# Nanobody mutations against a FaeA/PapI family regulator

The target was a FaeA/PapI family transcriptional regulator from Enterobacteriaceae.

Target sequence: MNTSSLLPWPQPAHSYNSEQTRLNHKMMTILNVIVNADKDGVTTRHVSDQCDMSIYSARNWLMKLEEEGHIHHETVGTRKTLWFLNRD

Starting nanobody, numbered sequentially along the chain: EVQLVESGGGVVQPGGSLRLSCVASRIDVGLTIMAWYRQTPGNQRDWLATINLDGNSNYADSVKGRFTVSRDNAKNTVYLQMNSLRPEDTALYYCRDLINRYWGQGTLVTVSS

This is the structural model for those sequences.
């Protein structure tokens, strides 16, 4: 079963932007958390907590969002990863 | 094709106000993350404001308290209300769909003393 059918966001039958309609509920929920953090960024744990998912699942979704160019990460100190919305 | 069309720019005195509009076609402004940017000659586009999926907004420090972003889903339009304008606000103003990475063509705001 396609998990995208459970999204709270509307899913049009025909999309002007078919690639945008491929962002599932989890990806959109994560983006919303990152946007709300503004310039402070979010840790992977903050995402996992806010989006009610395992830290492993959150990391995988965050890496996919970064691969698609929606977010980027920075390492703070030796081990802290912060995720930020791409604005450029 | 997706189009973002900004309007509402013009010439205004310092301390004045303008409201910019961004009318979108072929995307739903309520299902994406919309933002406003501005650009002066020789510089990169500077982020100003973002309106997210749940309607919350964020602002660059340079405009916080003076500019307000809002959205009217029925008109598929995003607005930037600009108050207390200063000469340094003179720029070409763009709206952008951050998720789908579309830009408008811009509307010019000139704040002249």
């Amino acid at each position: 079963m396609n998990t995208s059918s459970l999204l709270p966001w509307p899913q049009p039958a025909h999309s002007y932007n078919s690639e945008q309609t491929r962002l599932n509920h989890k990806m959109m929920t994560i983006l919303n958390v990152i946007v709300n953090a503004d310039k402070d960024g979010v840790t992977t744990r903050h995402v996992s907590d806010q989006c009610d998912m395992s830290i492993y699942s959150a990391r995988n979704w965050l890496m996919k969002l970064e691969e698609e160019g929606h977010i980027h990460h920075e390492t703070v100190g030796t081990r802290k990863t912060l995720w930020f919305l791409n604005r450029d | 094709e997706v189009q973002l069309v900004e309007s509402g720019g013009g010439v205004v005195q310092p301390g004045g106000s303008l409201r910019l509009s961004c009318v979108a076609s072929r995307i739903d402004v309520g299902l994406t993350i919309m933002a406003w940017y501005r650009q002066t000659p020789g510089n990169q586009r500077d982020w100003l404001a973002t309106i997210n999926l749940d309607g919350n907004s964020n602002y660059a420090d340079s405009v916080k308290g003076r500019f307000t972003v809002s959205r009217d889903n029925a008109k598929n339009t995003v607005y930037l209300q600009m108050n207390s304008l200063r000469p340094e606000d003179t720029a070409l103003y763009y709206c952008r769909d951050l998720i789908n990475r579309y830009w408008g063509q811009g509307t010019l705001v000139t704040v002249s003393s």

All structures and binding effects described here were computed, not measured.

## Round 1: N58→D

Binder N58, in CDR2, hydrogen-bonded to the backbone of target V35 and rested against D38. The N58→D change seemed to hurt predicted binding. No reliable pose emerged, possibly because aspartate lacks the amide's hydrogen-bond donor and brings negative charge toward D38.

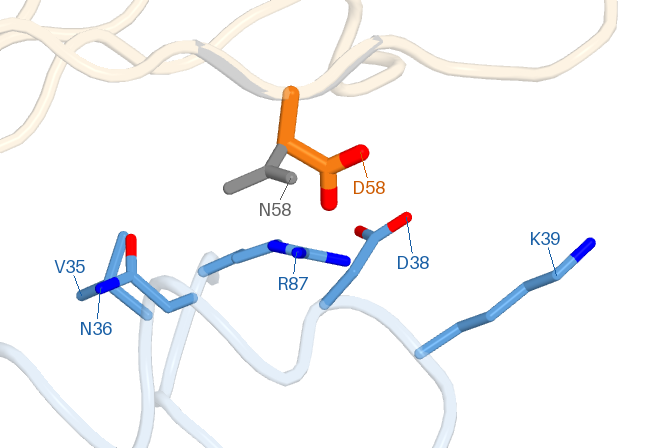
N58→D near target V35, D38 and K39, with the old side chain gray, the new one orange and target residues blue. These views use one predicted model apiece and draw its polar contacts as dashes; the text goes by what most predictions agree on, which may be fewer bonds.

## Round 2: R101→V

Binder R101, in CDR3, hydrogen-bonded to the backbone of target E68 and lay against G69. For the R101→V variant, computed binding weakened. Its placement was uncertain, and short, nonpolar valine presumably could not replace arginine's reach.

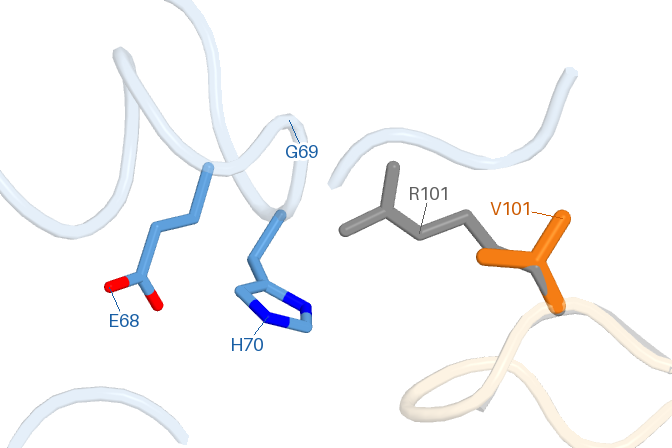
R101→V with target E68, G69 and H70.

## Round 3: L31→D

Binder L31, in CDR1, only grazed target P10 and M28. L31→D yielded a binder predicted to grip less firmly than the template, the best design so far. It found no dependable pose, perhaps because these nonpolar neighbors suit a charge poorly.

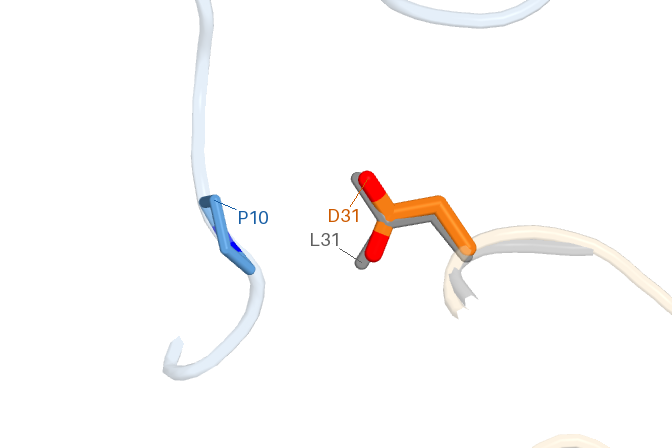
Binder L31→D beside target P10.

## Round 4: G30→S

Binder G30, in CDR1, had no stable contact with the target. G30→S seemed to do little to predicted binding and was not kept. The pose moved, but serine found no lasting partner either.

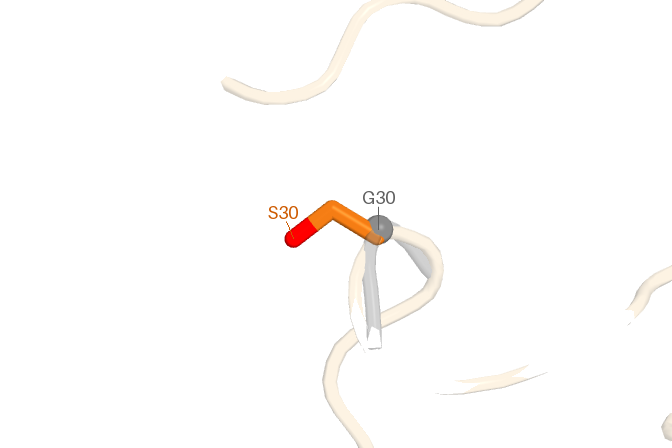
G30→S, with no target residue close enough to show.

## Round 5: N52→D

Binder N52, in CDR2, touched target V35 and hydrogen-bonded to N36. For N52→D, modelled binding strength held about level, and the template stayed.

In a shifted pose, aspartate met target N32. Binder W47 reached D38, T50 reached V35 and N58 bonded to N36, while N58 left D38 and N100 left Q20. Gains and losses may have cancelled.

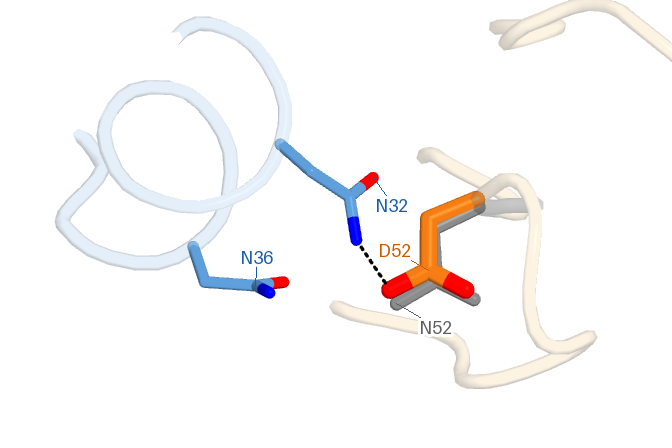
N52→D with target N32 and N36.

## Round 6: Y59→M

Binder Y59, in CDR2, brushed target D38. Y59→M gave a binder predicted to hold more firmly, and it became the template. Methionine made no consistent target contact and binder N100 lost its packing on Q20, so the contacts did not explain the gain.

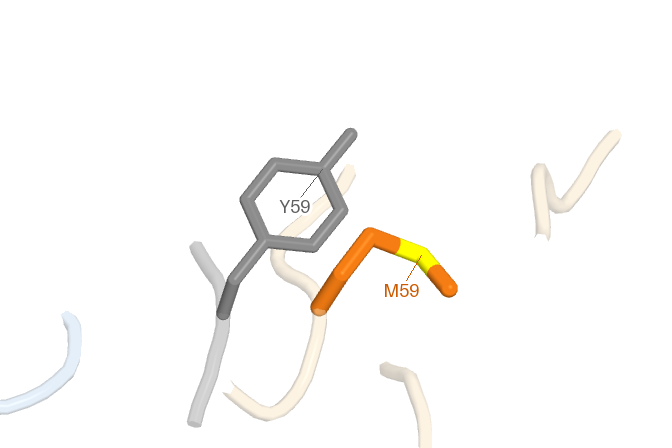
Y59→M, with no target residue near enough to draw.

## Round 7: R96→F

Binder R96, in CDR3, hydrogen-bonded to the backbone of target D88. The R96→F change appeared to harm predicted binding. The complex could not be modelled with confidence, and a nonpolar ring was probably a poor substitute at the target's charged C-terminus.

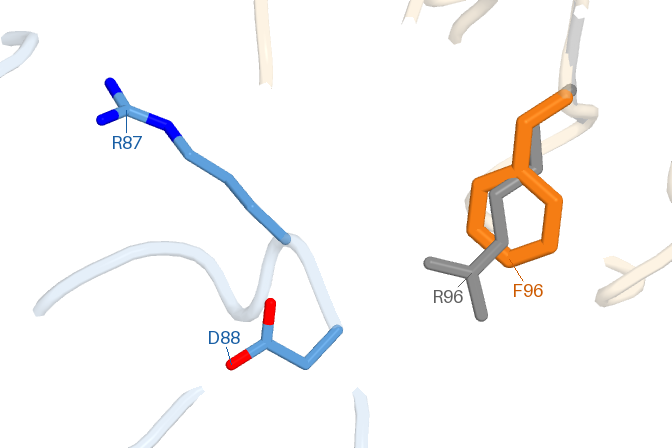
R96→F with target R87 and D88.

## Round 8: N100→E

Binder N100, in CDR3, made only glancing contact with target Q20. With N100→E, expected binding strength fell. No pose was convincing, and repulsion from nearby target E19 was one possible cause.

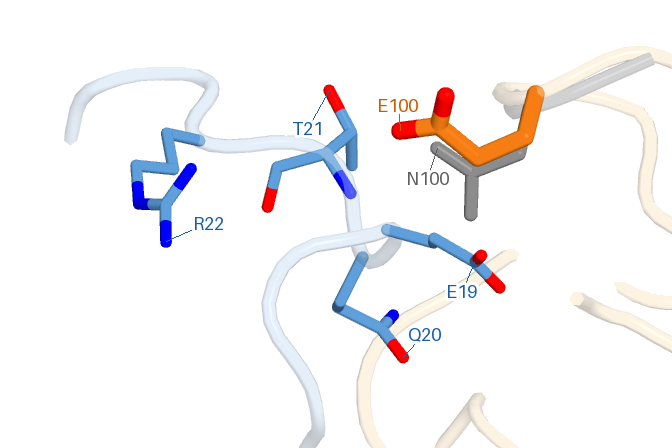
N100→E near target E19, Q20, T21 and R22.

## Round 9: I33→F

Binder I33, in CDR1, packed against target V35. I33→F produced a binder with a firmer predicted grip and was carried forward.

The pose adjusted, and phenylalanine spanned target M28, L31, N32 and V35. The larger ring likely covered more of this mostly hydrophobic helix face.

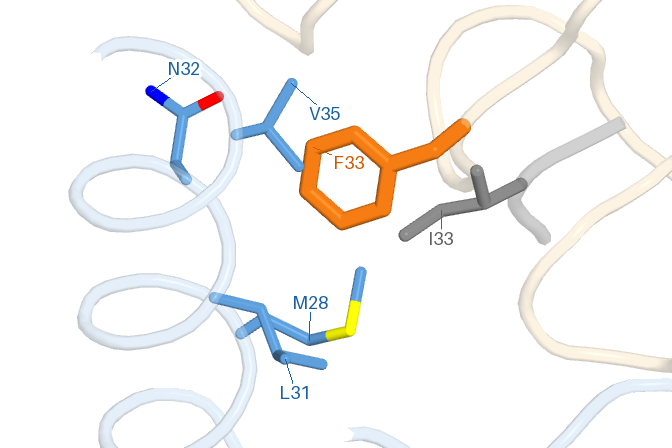
I33→F with target M28, L31, N32 and V35.

## Round 10: N100→R

In the new template, binder N100 rested against target Q20. N100→R seemed to make little difference to computed binding and was set aside. The pose shifted and arginine settled on no partner, suggesting that positive charge was tolerated here without being useful.

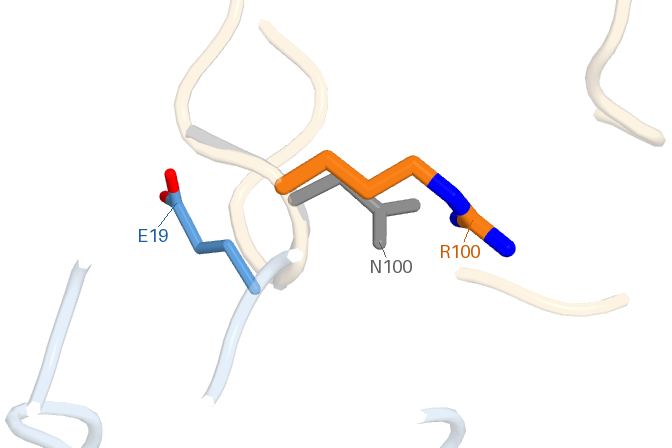
N100→R near target E19.

## Round 11: N58→D

Binder N58 still bonded to the backbone of target V35 and touched D38. For N58→D on this template, predicted binding dropped sharply. Again no reliable pose formed, supporting the inference that this site needs a donor or disfavors an acid.

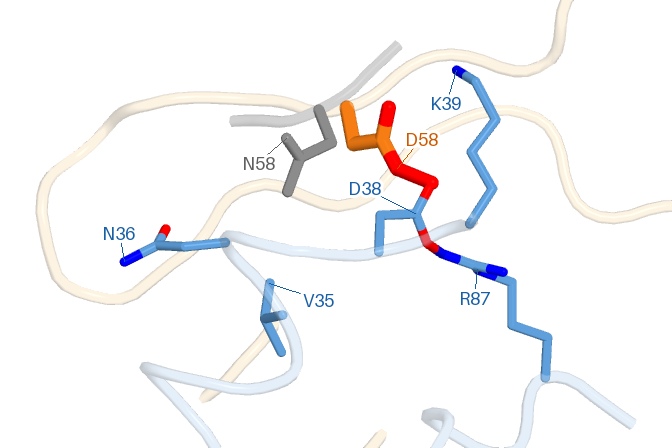
N58→D with target V35, N36, D38, K39 and R87.

## Round 12: I99→P

Binder I99, in CDR3, lay against target L23 and H70. I99→P yielded a binder expected to grip less firmly than the template.

Proline kept L23 but lost H70, and binder L53 left M28. Binder P41, L98 and R101 gained contacts with target P8, L85 and Q20, respectively, which apparently did not compensate. Proline's shorter reach and constrained backbone may have distorted the fit.

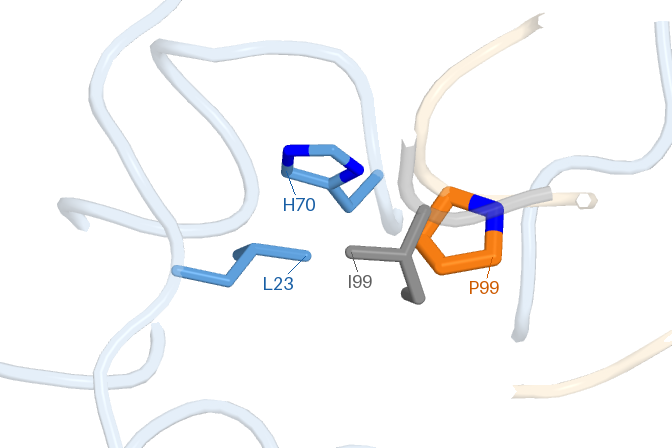
I99→P with target L23 and H70.

## Round 13: N100→W

Binder N100 remained against target Q20. The N100→W change seemed to help predicted binding, and the variant became the template.

In a new pose, tryptophan packed against target W9, Q11, P12 and S15. Binder V2 and I27 reached P12, and binder L31 formed a backbone hydrogen bond to W9, although I99 left H70 and R101 lost its E68 bond. The broad indole probably gave the target's proline-rich N-terminal loop a surface to settle on, which neither glutamate nor arginine had provided.

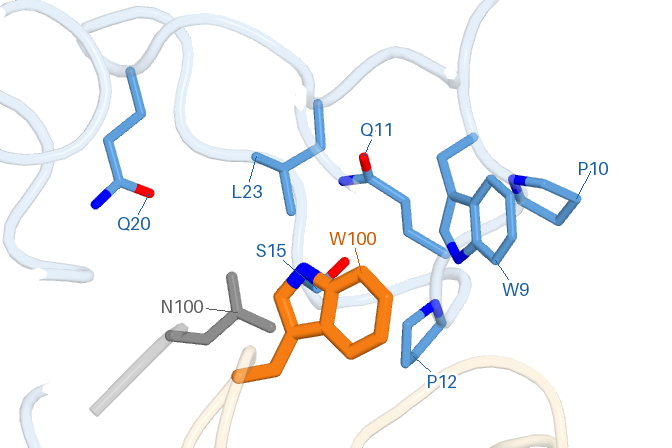
N100→W with target W9, P10, Q11, P12, S15, Q20 and L23.

## Round 14: I27→F

Binder I27, in CDR1, now touched target P12. For the I27→F variant, modelled binding weakened greatly. Phenylalanine held no lasting target contact, perhaps because its ring did not fit where isoleucine had.

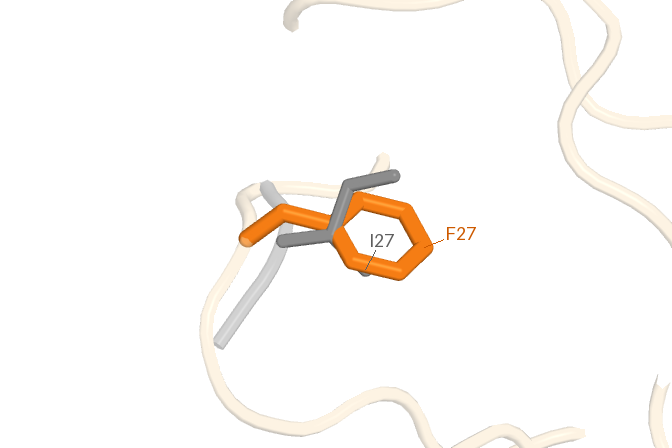
I27→F, with no target residue close enough to appear.

## Round 15: L53→M

Binder L53, in CDR2, packed against target W9 and N32, with a backbone hydrogen bond to N32. L53→M gave a binder predicted to hold far less firmly.

Methionine touched W9, M28 and N32, and binder W100 added P10. However, the N32 hydrogen bond disappeared, as did one from binder R101 to the backbone of target G69. Branched leucine may have positioned the loop better than flexible methionine.

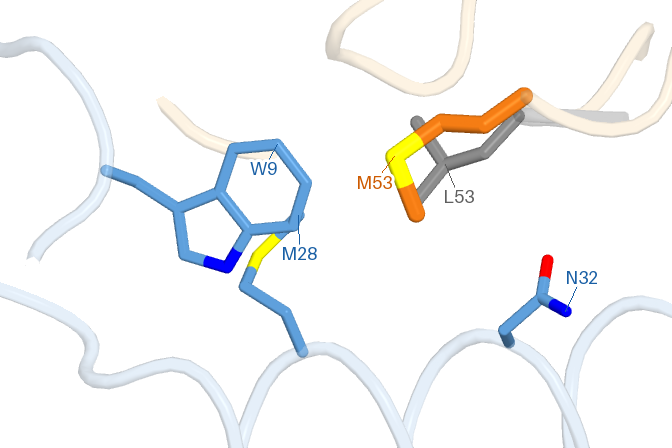
L53→M with target W9, M28 and N32.

## Round 16: N52→A

Binder N52 hydrogen-bonded to target N36. The N52→A change appeared to improve predicted binding and was kept.

Alanine only skimmed target N32, V35 and N36, but binder D54 and N56 both bonded to N36, and I99 regained H70. A smaller side chain plausibly made room for its neighbors, which asparagine-sized aspartate would not have done.

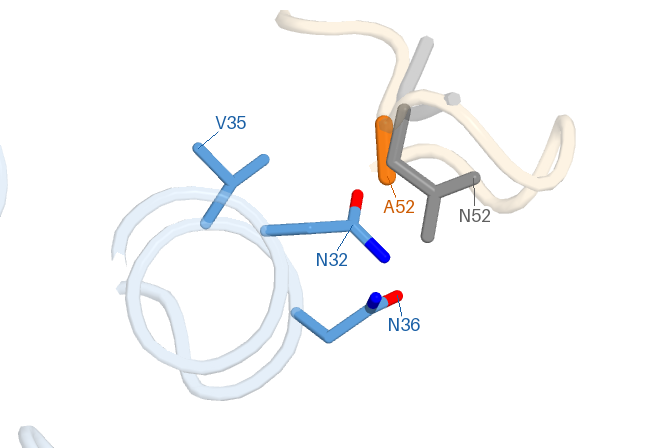
N52→A with target N32, V35 and N36.

## Round 17: L31→E

Binder L31 packed against target W9 and P10 and bonded to W9 through its backbone. With L31→E, computed binding strength fell steeply.

Glutamate merely brushed target M28. Binder V2 and I27 lost P12, and L53 lost W9. Together with the aspartate result, this suggested that an acid here unsettles the hydrophobic contacts with the N-terminal loop.

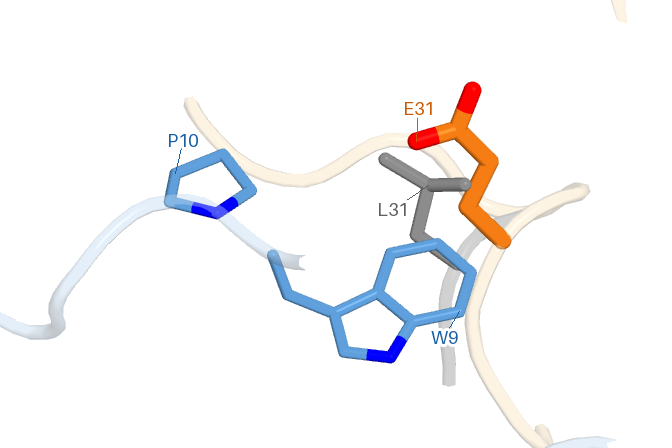
Binder L31→E with target W9 and P10.

## The resulting design

The best design came from round 16 and carried I33→F, N52→A, Y59→M and N100→W. It was predicted to bind far better than the starting nanobody, with a confidently modelled interface.

Final sequence: EVQLVESGGGVVQPGGSLRLSCVASRIDVGLTFMAWYRQTPGNQRDWLATIALDGNSNMADSVKGRFTVSRDNAKNTVYLQMNSLRPEDTALYYCRDLIWRYWGQGTLVTVSS

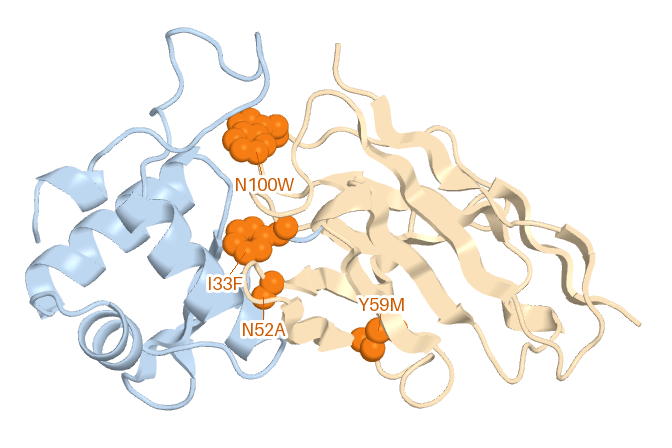
The final complex, with the target pale blue, the binder pale orange and the mutated side chains as orange spheres.

## What this target wants from a binder

The predictions favored large aromatics at two binder positions: F33 on the helix face around target M28 and V35, and W100 against the loop from W9 to Y16. Around them, they favored branched aliphatic residues, with binder I27 on P12, L31 on W9 and P10, L53 on W9, M28 and N32, and I99 on L23, M28 and H70.

At the polar edge, the models preferred a small residue at binder position 52, with D54 and N56 bonding to target N36, and a neutral amide at 58 for the V35 backbone. Binder Y37 and W47 against target R87, and D61 paired with K39, also contributed contacts but were never mutated. Methionine was favored at binder position 59 for unclear reasons.

The predictions argued against acids at binder positions 31, 58 and 100, phenylalanine at 27, methionine at 53 and proline at 99. They also disfavored the nonpolar replacements tried for R96 and R101, although neither arginine held a steady contact in the final model.